The target is a ClpA/ClpB-like protein from Dinghuibacter, possibly a single domain of it. Its binding site spans helices and loops, mixing hydrophobic side chains with polar and charged ones.

Target sequence: MPNPFSARAKEVLSFASEEAIRLDDHTLDTEHLLLGLIRQGNNYALTSFRHAHIDLDKLWKEAESASLLRGHSRRKPDLRLPLSRTATKVLERAEREARSLQSALIEPEHLVLALLRHKRNRAARILEQFSLGYEEFLRNLR

The starting design is a 65-residue minibinder: SSSSIRASFLLAIIEHFEKRLKEFAKSGGNNPKGPKDAKELRRMASQYKSNLKELLEEEEERRRR

Co-folded model of the target and the binder:
């Protein structure tokens, strides 16, 4: 069965995992997805962020800070499943966002739409600090 | 389901890490675009492969019932 993630989305996820490891976090959560997006560097989600005048250096530092300030979960997730429950739901929603936009694959911009539709996550809270919501991001995807 | 997307995530991560490690090995370890910590990436890829195997076996058993 072919993987639903595009090549760019796979890179975002891989970089997010590397950043979680670097920050001594054994569970990938939504703020790491932001780090992965920025590190991947060539995707329509970042193009939309720049159009919205988001300072990517500041976005990076907020996402890093969220990982470090969270503290390590007292309740360890199952180490065999390296995604938080929240990040898992974001990935499931990203698949639906891709279908809604008639995309065959999940692209980085679908990850951001899923973050913003599922507002109870740290990445969405960070993006709200930069005044970016679902409808504005969707409009900027052109 | 959430287990299906988790399997897809693990497969994507494993595929990418193995590609990076393979390219790094072919360059004799001197590729400046190589992984930052090849030892850690190998360890995580191995762990993720084990996790994926268990996840797929659990899903197969559920479907048989």
């Amino acid at each position: 069965m072919p993987n639903p993630f595009s090549a760019r989305a796979k890179e975002v996820l891989s970089f997010a995992s590397e950043e979680a490891i670097r920050l001594d976090d054994h569970t990938l959560d939504t703020e790491h997805l932001l780090l992965g997006l920025i590190r991947q560097g060539n995707n329509y989600a970042l193009t939309s962020f720049r159009h919205a005048h988001i300072d990517l250096d500041k976005l990076w530092k907020e996402a890093e800070s969220a990982s470090l300030l969270r503290g390590h979960s007292r309740r360890k997730p199952d180490l065999r499943l390296p995604l938080s429950r929240t990040a898992t739901k974001v990935l499931e929603r990203a698949e639906r966002e891709a279908r809604s936009l008639q995309s065959a694959l999940i692209e980085p911009e679908h990850l951001v739409l899923a973050l913003l539709r599922h507002k109870r996550n740290r990445a969405a809270r960070i993006l709200e600090q930069f005044s970016l919501g679902y409808e504005e991001f969707l409009r900027n995807l052109r | 389901s959430s287990s299906s997307i988790r399997a897809s995530f693990l497969l994507a991560i494993i595929e990418h890490f193995e590609k990076r490690l393979k390219e790094f090995a072919k360059s004799g370890g001197n590729n400046p675009k190589g992984p930052k910590d090849a030892k850690e990436l190998r360890r995580m890829a191995s762990q993720y492969k084990s996790n994926l195997k268990e996840l797929l076996e659990e899903e197969e058993e559920r479907r048989r019932r």

All structures and changes in binding here are predicted computationally, and none is confirmed by measurement. Each trial makes one or two swaps in the parent sequence, the best design so far. Residues belong to the binder unless labelled as the target's.

The first trial pairs Arg6→Trp with Ser8→His, both in helix 1. Arg6 rests against target Thr88, while Ser8 touches target Pro4 and Phe5 and makes a backbone hydrogen bond to target Asn3. The pair is likely a setback. Trp6 adds target Leu83, but His8 loses the hydrogen bond, and another disappears between Ser2 and target Glu92. Those losses may outweigh the extra packing.

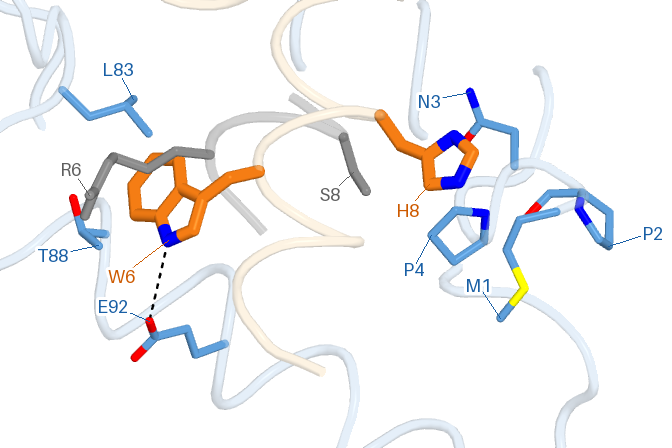
Ser8→His and Arg6→Trp, with old side chains gray, new ones orange, and target residues including Asn3, Pro4, Leu83 and Thr88 blue. The close-ups each come from a single predicted structure, whose polar contacts are dashed; the discussion ignores those that don't recur across predictions.

Next come Glu15→Asp and, in helix 2, Gln47→Met. Glu15 forms a salt bridge with target Lys10, and Gln47 grazes target Leu79. If these swaps go ahead, the parent sequence is expected to be roughly matched as a binder, so it stays. Asp15 keeps the bridge, and Met47 settles against target Leu79 and Arg80 without evident benefit.

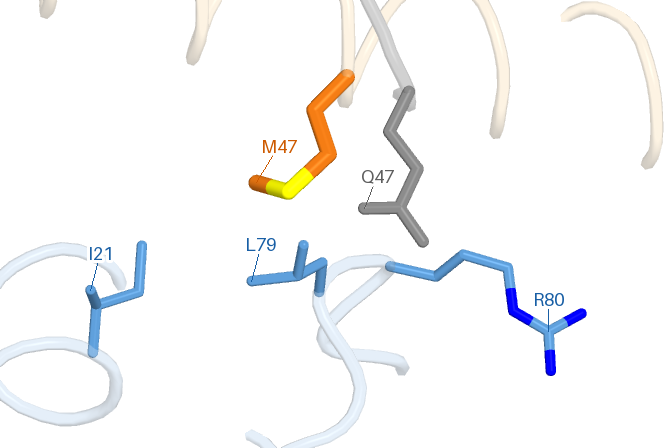
Gln47→Met beside target Ile21, Leu79 and Arg80.

Phe17→Ile replaces a helix 1 ring lying against target Glu18. Taken alone, this variant is predicted to bind more tightly than the parent sequence, and it is carried forward. Ile17 only brushes target Ser14, but Met44 now reaches target Glu18 and Glu15 leans on target Lys10. Removing the ring may let its neighbours fit better.

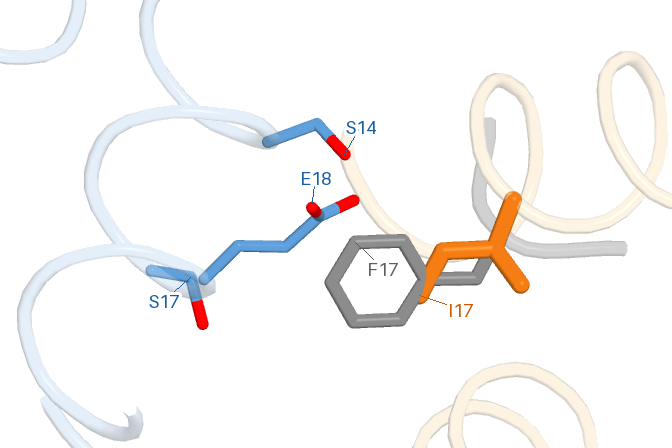
Phe17→Ile near target Ser14, Ser17 and Glu18.

Leu10→Gln and Glu40→Trp alter one residue in each helix. Leu10 sits against target Pro82, while Glu40 hardly reaches target Ile21. Prediction places the pair far below the parent sequence. Trp40 covers target Glu18 and Ile21, but Gln10 has no lasting target contact. Lost hydrophobic packing, added bulk or both could be responsible.

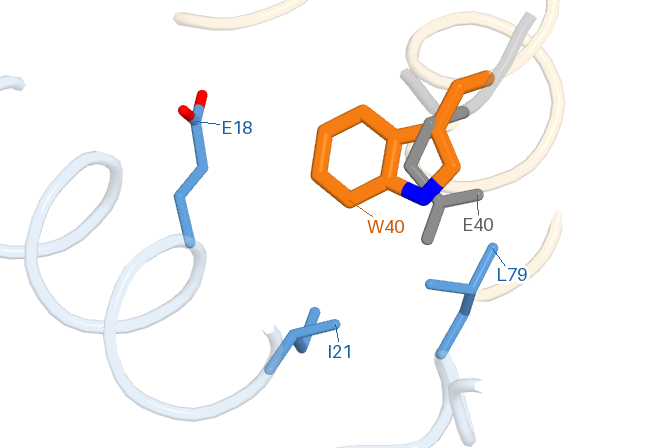
Glu40→Trp with target Glu18, Ile21 and Leu79.

In helix 2, Leu41→Arg and Tyr48→Thr replace residues touching target Glu18 and Leu81, respectively. Together they are likely a large setback. The variant cannot be placed reliably on the target, so there are no new contacts to interpret. The original side chains may help seat this helix.

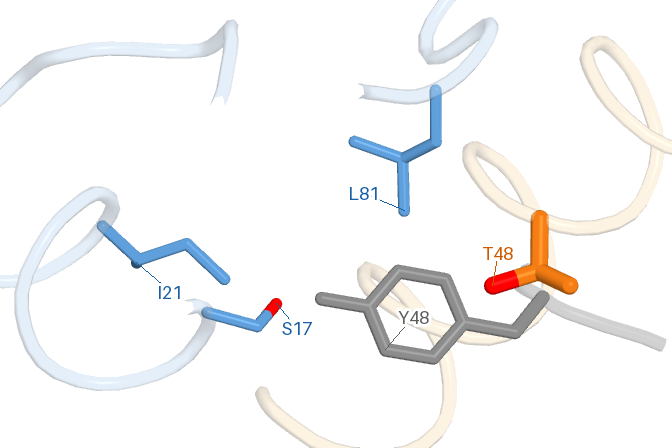
Tyr48→Thr, overlaid on the parent's pose, with target Ser17, Ile21 and Leu81.

Ile13→Tyr and Met44→Trp introduce aromatic rings. Ile13 lies against target Leu13 and Ser14, and Met44 against target Glu18 and Ile21. If both go ahead, the parent sequence is expected to remain much the better binder. The pose shifts: Tyr13 meets target Ser17 and Pro82, Trp44 keeps only target Ile21, and Ser8 loses its hydrogen bond. Despite new bonds at the binder's N-terminus, the rings seem too bulky for the original fit.

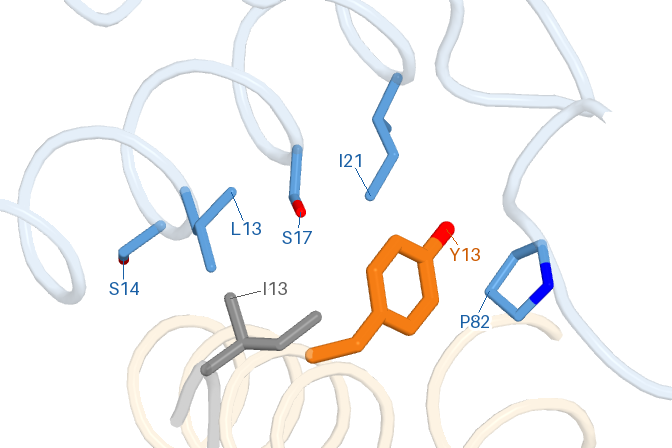
Ile13→Tyr among target Leu13, Ser14, Ser17 and Pro82.

Leu11→Arg and Asp37→Arg act at the margins, where Leu11 skims target Asn3 and Asp37 has no stable target partner. This variant is predicted to bind more tightly, and it becomes the parent sequence. Neither arginine gains a contact, so the contacts do not explain the result.

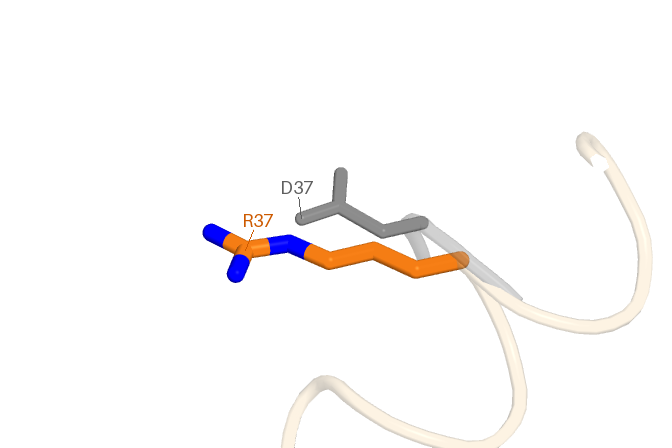
Asp37→Arg, with no target residue near enough to draw.

Arg6→Phe comes with Phe9→Lys. Arg6 now hydrogen-bonds to target Thr88, and Phe9 nestles among target Leu13, Leu28, Pro82, Leu83 and Leu91. Modelling places the pair far below the parent sequence. No dependable binding arrangement emerges. Burying a charge among leucines is a plausible cause, though losing Arg6 may contribute.

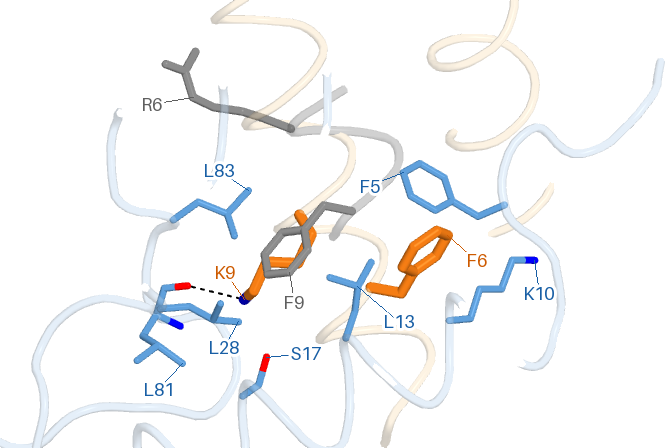
Phe9→Lys and Arg6→Phe with target Phe5, Leu13, Leu28 and Leu83.

The next trial combines Arg20→Ile and Leu41→His. Arg20 forms a salt bridge with target Glu18 while lying near the similarly charged target Arg39, and Leu41 now only grazes that glutamate. The combination is likely a major setback. The bridge is gone, His41 holds no steady target contact, and Arg6, Glu15 and His16 each lose an interaction. The bridge may help position helix 1, although neither swap is tested alone.

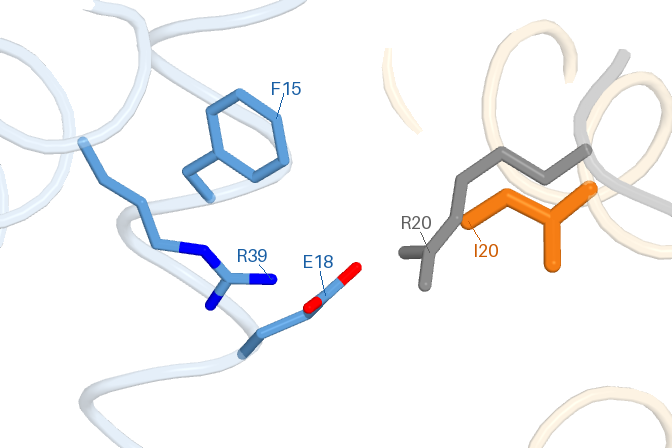
Arg20→Ile near target Phe15, Glu18 and Arg39.

Glu15→Pro changes the salt-bridge partner of target Lys10. If it goes ahead, the parent sequence is predicted to be the better binder. Pro15 makes no sustained target contact, and His16 and Tyr48 lose hydrogen bonds to target Ser14 and Ser17. Unlike the earlier aspartate, proline removes the charge, and its lack of a backbone NH probably disturbs the helix too.

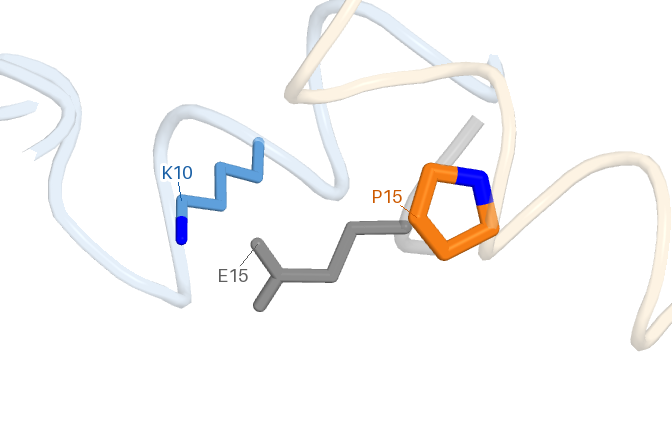
Glu15→Pro opposite target Lys10.

Ser8→Thr and Phe9→Asp change neighbours, one bonded to target Asn3 and the other seated in the target's leucine cluster. This variant is expected to bind far less tightly than the parent sequence. Its position on the target is uncertain. As with lysine, a charge at position 9 probably suits the hydrophobic surroundings poorly, though Thr8 may share the blame.

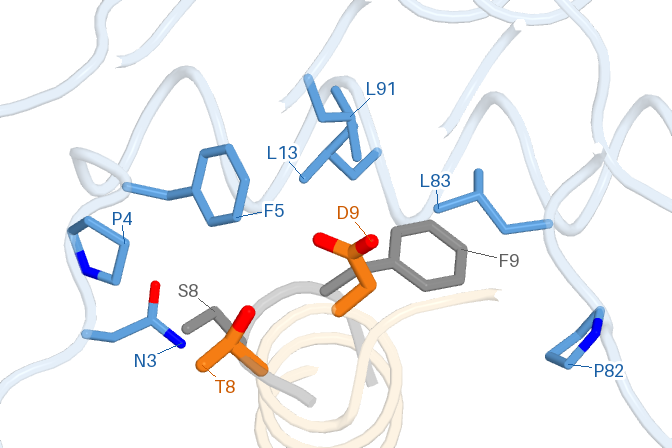
Phe9→Asp and Ser8→Thr, overlaid on the parent's pose, with target Asn3, Phe5, Leu13, Leu83 and Leu91.

Ile5→Leu accompanies Tyr48→Ser. Ile5 touches target Phe5, Leu91 and Glu92, and Tyr48 hydrogen-bonds to target Ser17. Prediction puts the pair below the parent sequence. Leu5 keeps the same partners, but Ser48 loses touch with the target, and Arg6 and Ile13 lose packing. Serine offers a hydroxyl but probably lacks tyrosine's reach, which would also fit the earlier threonine result.

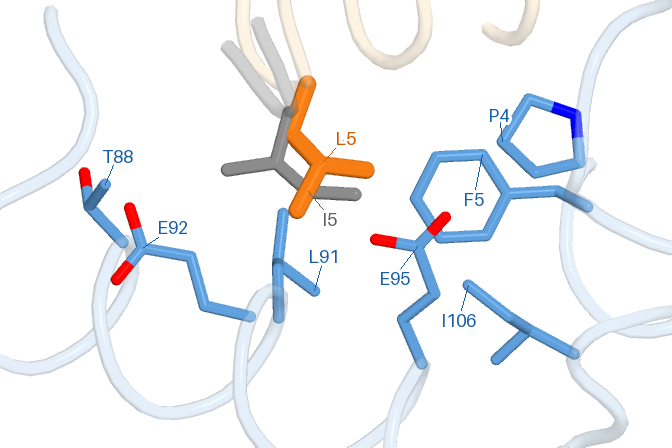
Ile5→Leu beside target Phe5, Leu91 and Glu92.

Gln47→Ala shortens a residue that currently has no consistent target contact. It is likely a wash, and is not kept. Ala47 touches target Leu79, but as with methionine, contact with this loop appears to add little.

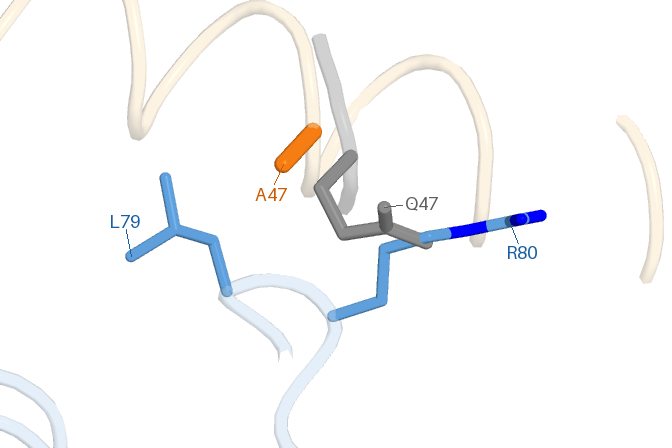
Gln47→Ala next to target Leu79 and Arg80.

Ser2→Pro and Ile13→Val follow. Ser2, in the opening loop, brushes target Met1, while Ile13 rests on target Leu13 and Ser14. With both swaps made, the parent sequence is predicted to be outperformed, and the variant takes its place. Pro2 has no stable target contact, Val13 keeps both partners, and Met44 and Tyr48 gain packing against target Ser17. The smaller valine may let helix 2 approach, though proline's share cannot be separated.

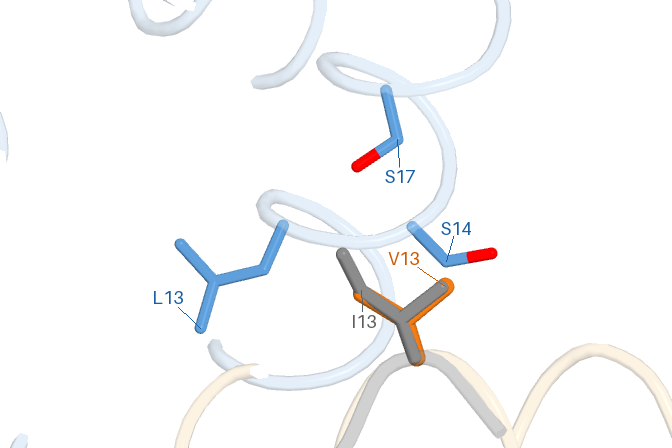
Ile13→Val with target Leu13, Ser14 and Ser17.

Ser8→Ala and Phe9→Tyr revisit the residues at target Asn3 and the leucine cluster. In the model, this variant may well bind about as tightly as the parent sequence, which is retained. Ala8 preserves the backbone hydrogen bond, which needs no serine hydroxyl. Tyr9 keeps the leucine contacts and adds a hydrogen bond to target Ser17, perhaps only repaying the cost of taking its hydroxyl out of water.

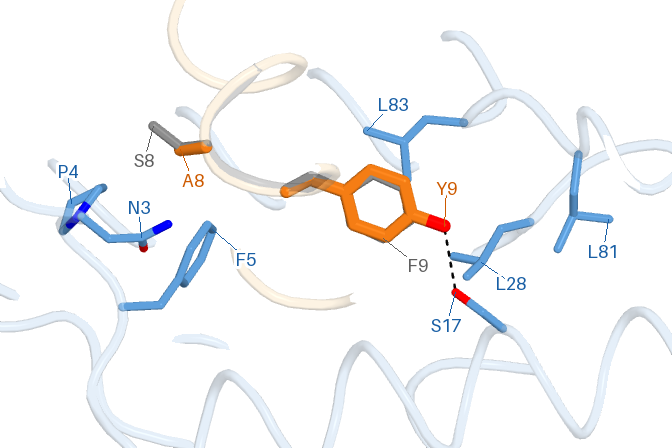
Phe9→Tyr and Ser8→Ala with target Asn3, Phe5, Ser17, Leu28 and Leu83.

Val13→Asn puts a polar group where valine meets target Leu13 and Ser14. Modelling places it below the parent sequence. Asn13 gains a hydrogen bond to target Ser17 but loses target Leu13, suggesting that hydrophobic packing is worth more here.

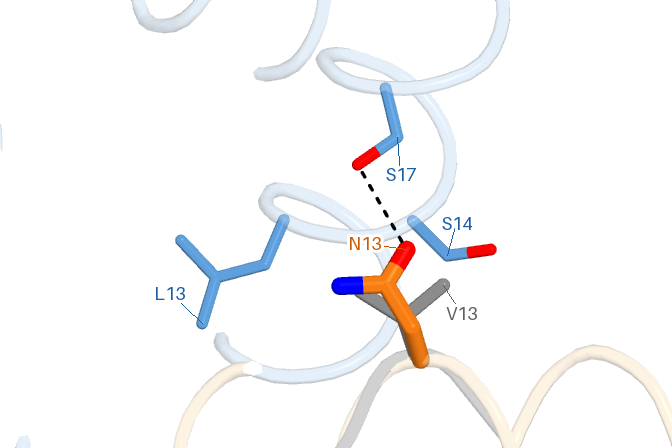
Val13→Asn with target Leu13, Ser14 and Ser17.

Ile5→Thr is paired with Phe9→Tyr. Ile5 contacts target Phe5, Leu91 and Glu92, and Phe9 occupies the leucine cluster. The pair is likely a wash, leaving the parent sequence unchanged. Thr5 trades target Phe5 for target Thr88, and Tyr9 again bonds to target Ser17. Position 5 seems to allow some polarity, unless the two effects cancel.

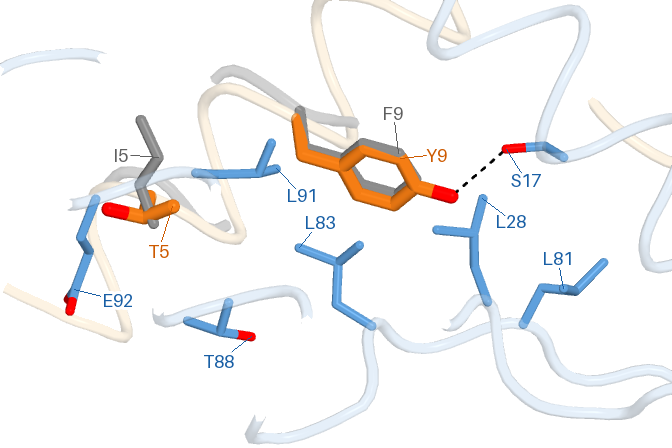
Phe9→Tyr and Ile5→Thr with target Ser17, Leu28, Leu83, Thr88 and Leu91.

The best design overall carries Ser2→Pro, Leu11→Arg, Ile13→Val, Phe17→Ile and Asp37→Arg, and is predicted to bind far better than the starting one.

Final sequence: SPSSIRASFLRAVIEHIEKRLKEFAKSGGNNPKGPKRAKELRRMASQYKSNLKELLEEEEERRRR

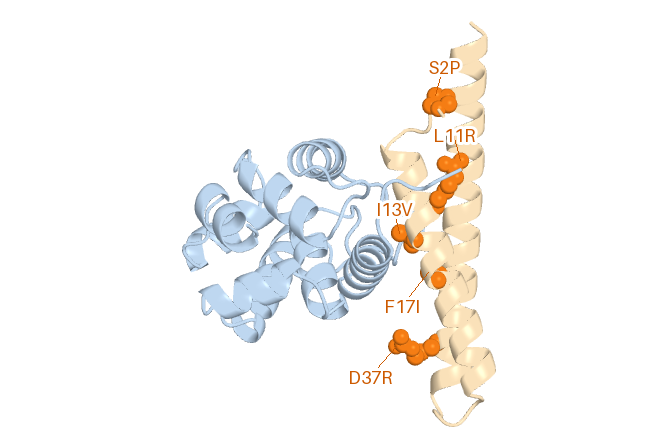
The whole final complex, with the target pale blue, the binder pale orange and side chains that differ from the start as orange spheres.

Against this target, the predictions favor an aromatic ring at binder position 9, phenylalanine or tyrosine, seated among target Leu13, Leu28, Leu83 and Leu91. Along the same helix they favor compact side chains: isoleucine or perhaps threonine at 5, serine or alanine at 8, a small hydrophobe such as valine at 13, and isoleucine over phenylalanine at 17.

The preferred polar contacts are an acid at 15 facing target Lys10, Arg20 facing target Glu18, and a hydrogen bond from His16, never varied here, to target Ser14. On helix 2, Met44 lies across target Ser17, Glu18 and Ile21, Tyr48 reaches target Ser17, and position 47 is permissive. Arginines at 11 and 37 are favored as a pair, for reasons the contacts leave open.

The predictions argue directly against asparagine at 13 and proline at 15. With less certainty, because the evidence comes from paired swaps, they also discourage a charge at 9, bulky rings at 6, 8, 13, 40 or 44, shortening Tyr48, and giving up Leu10, Arg20 or Leu41.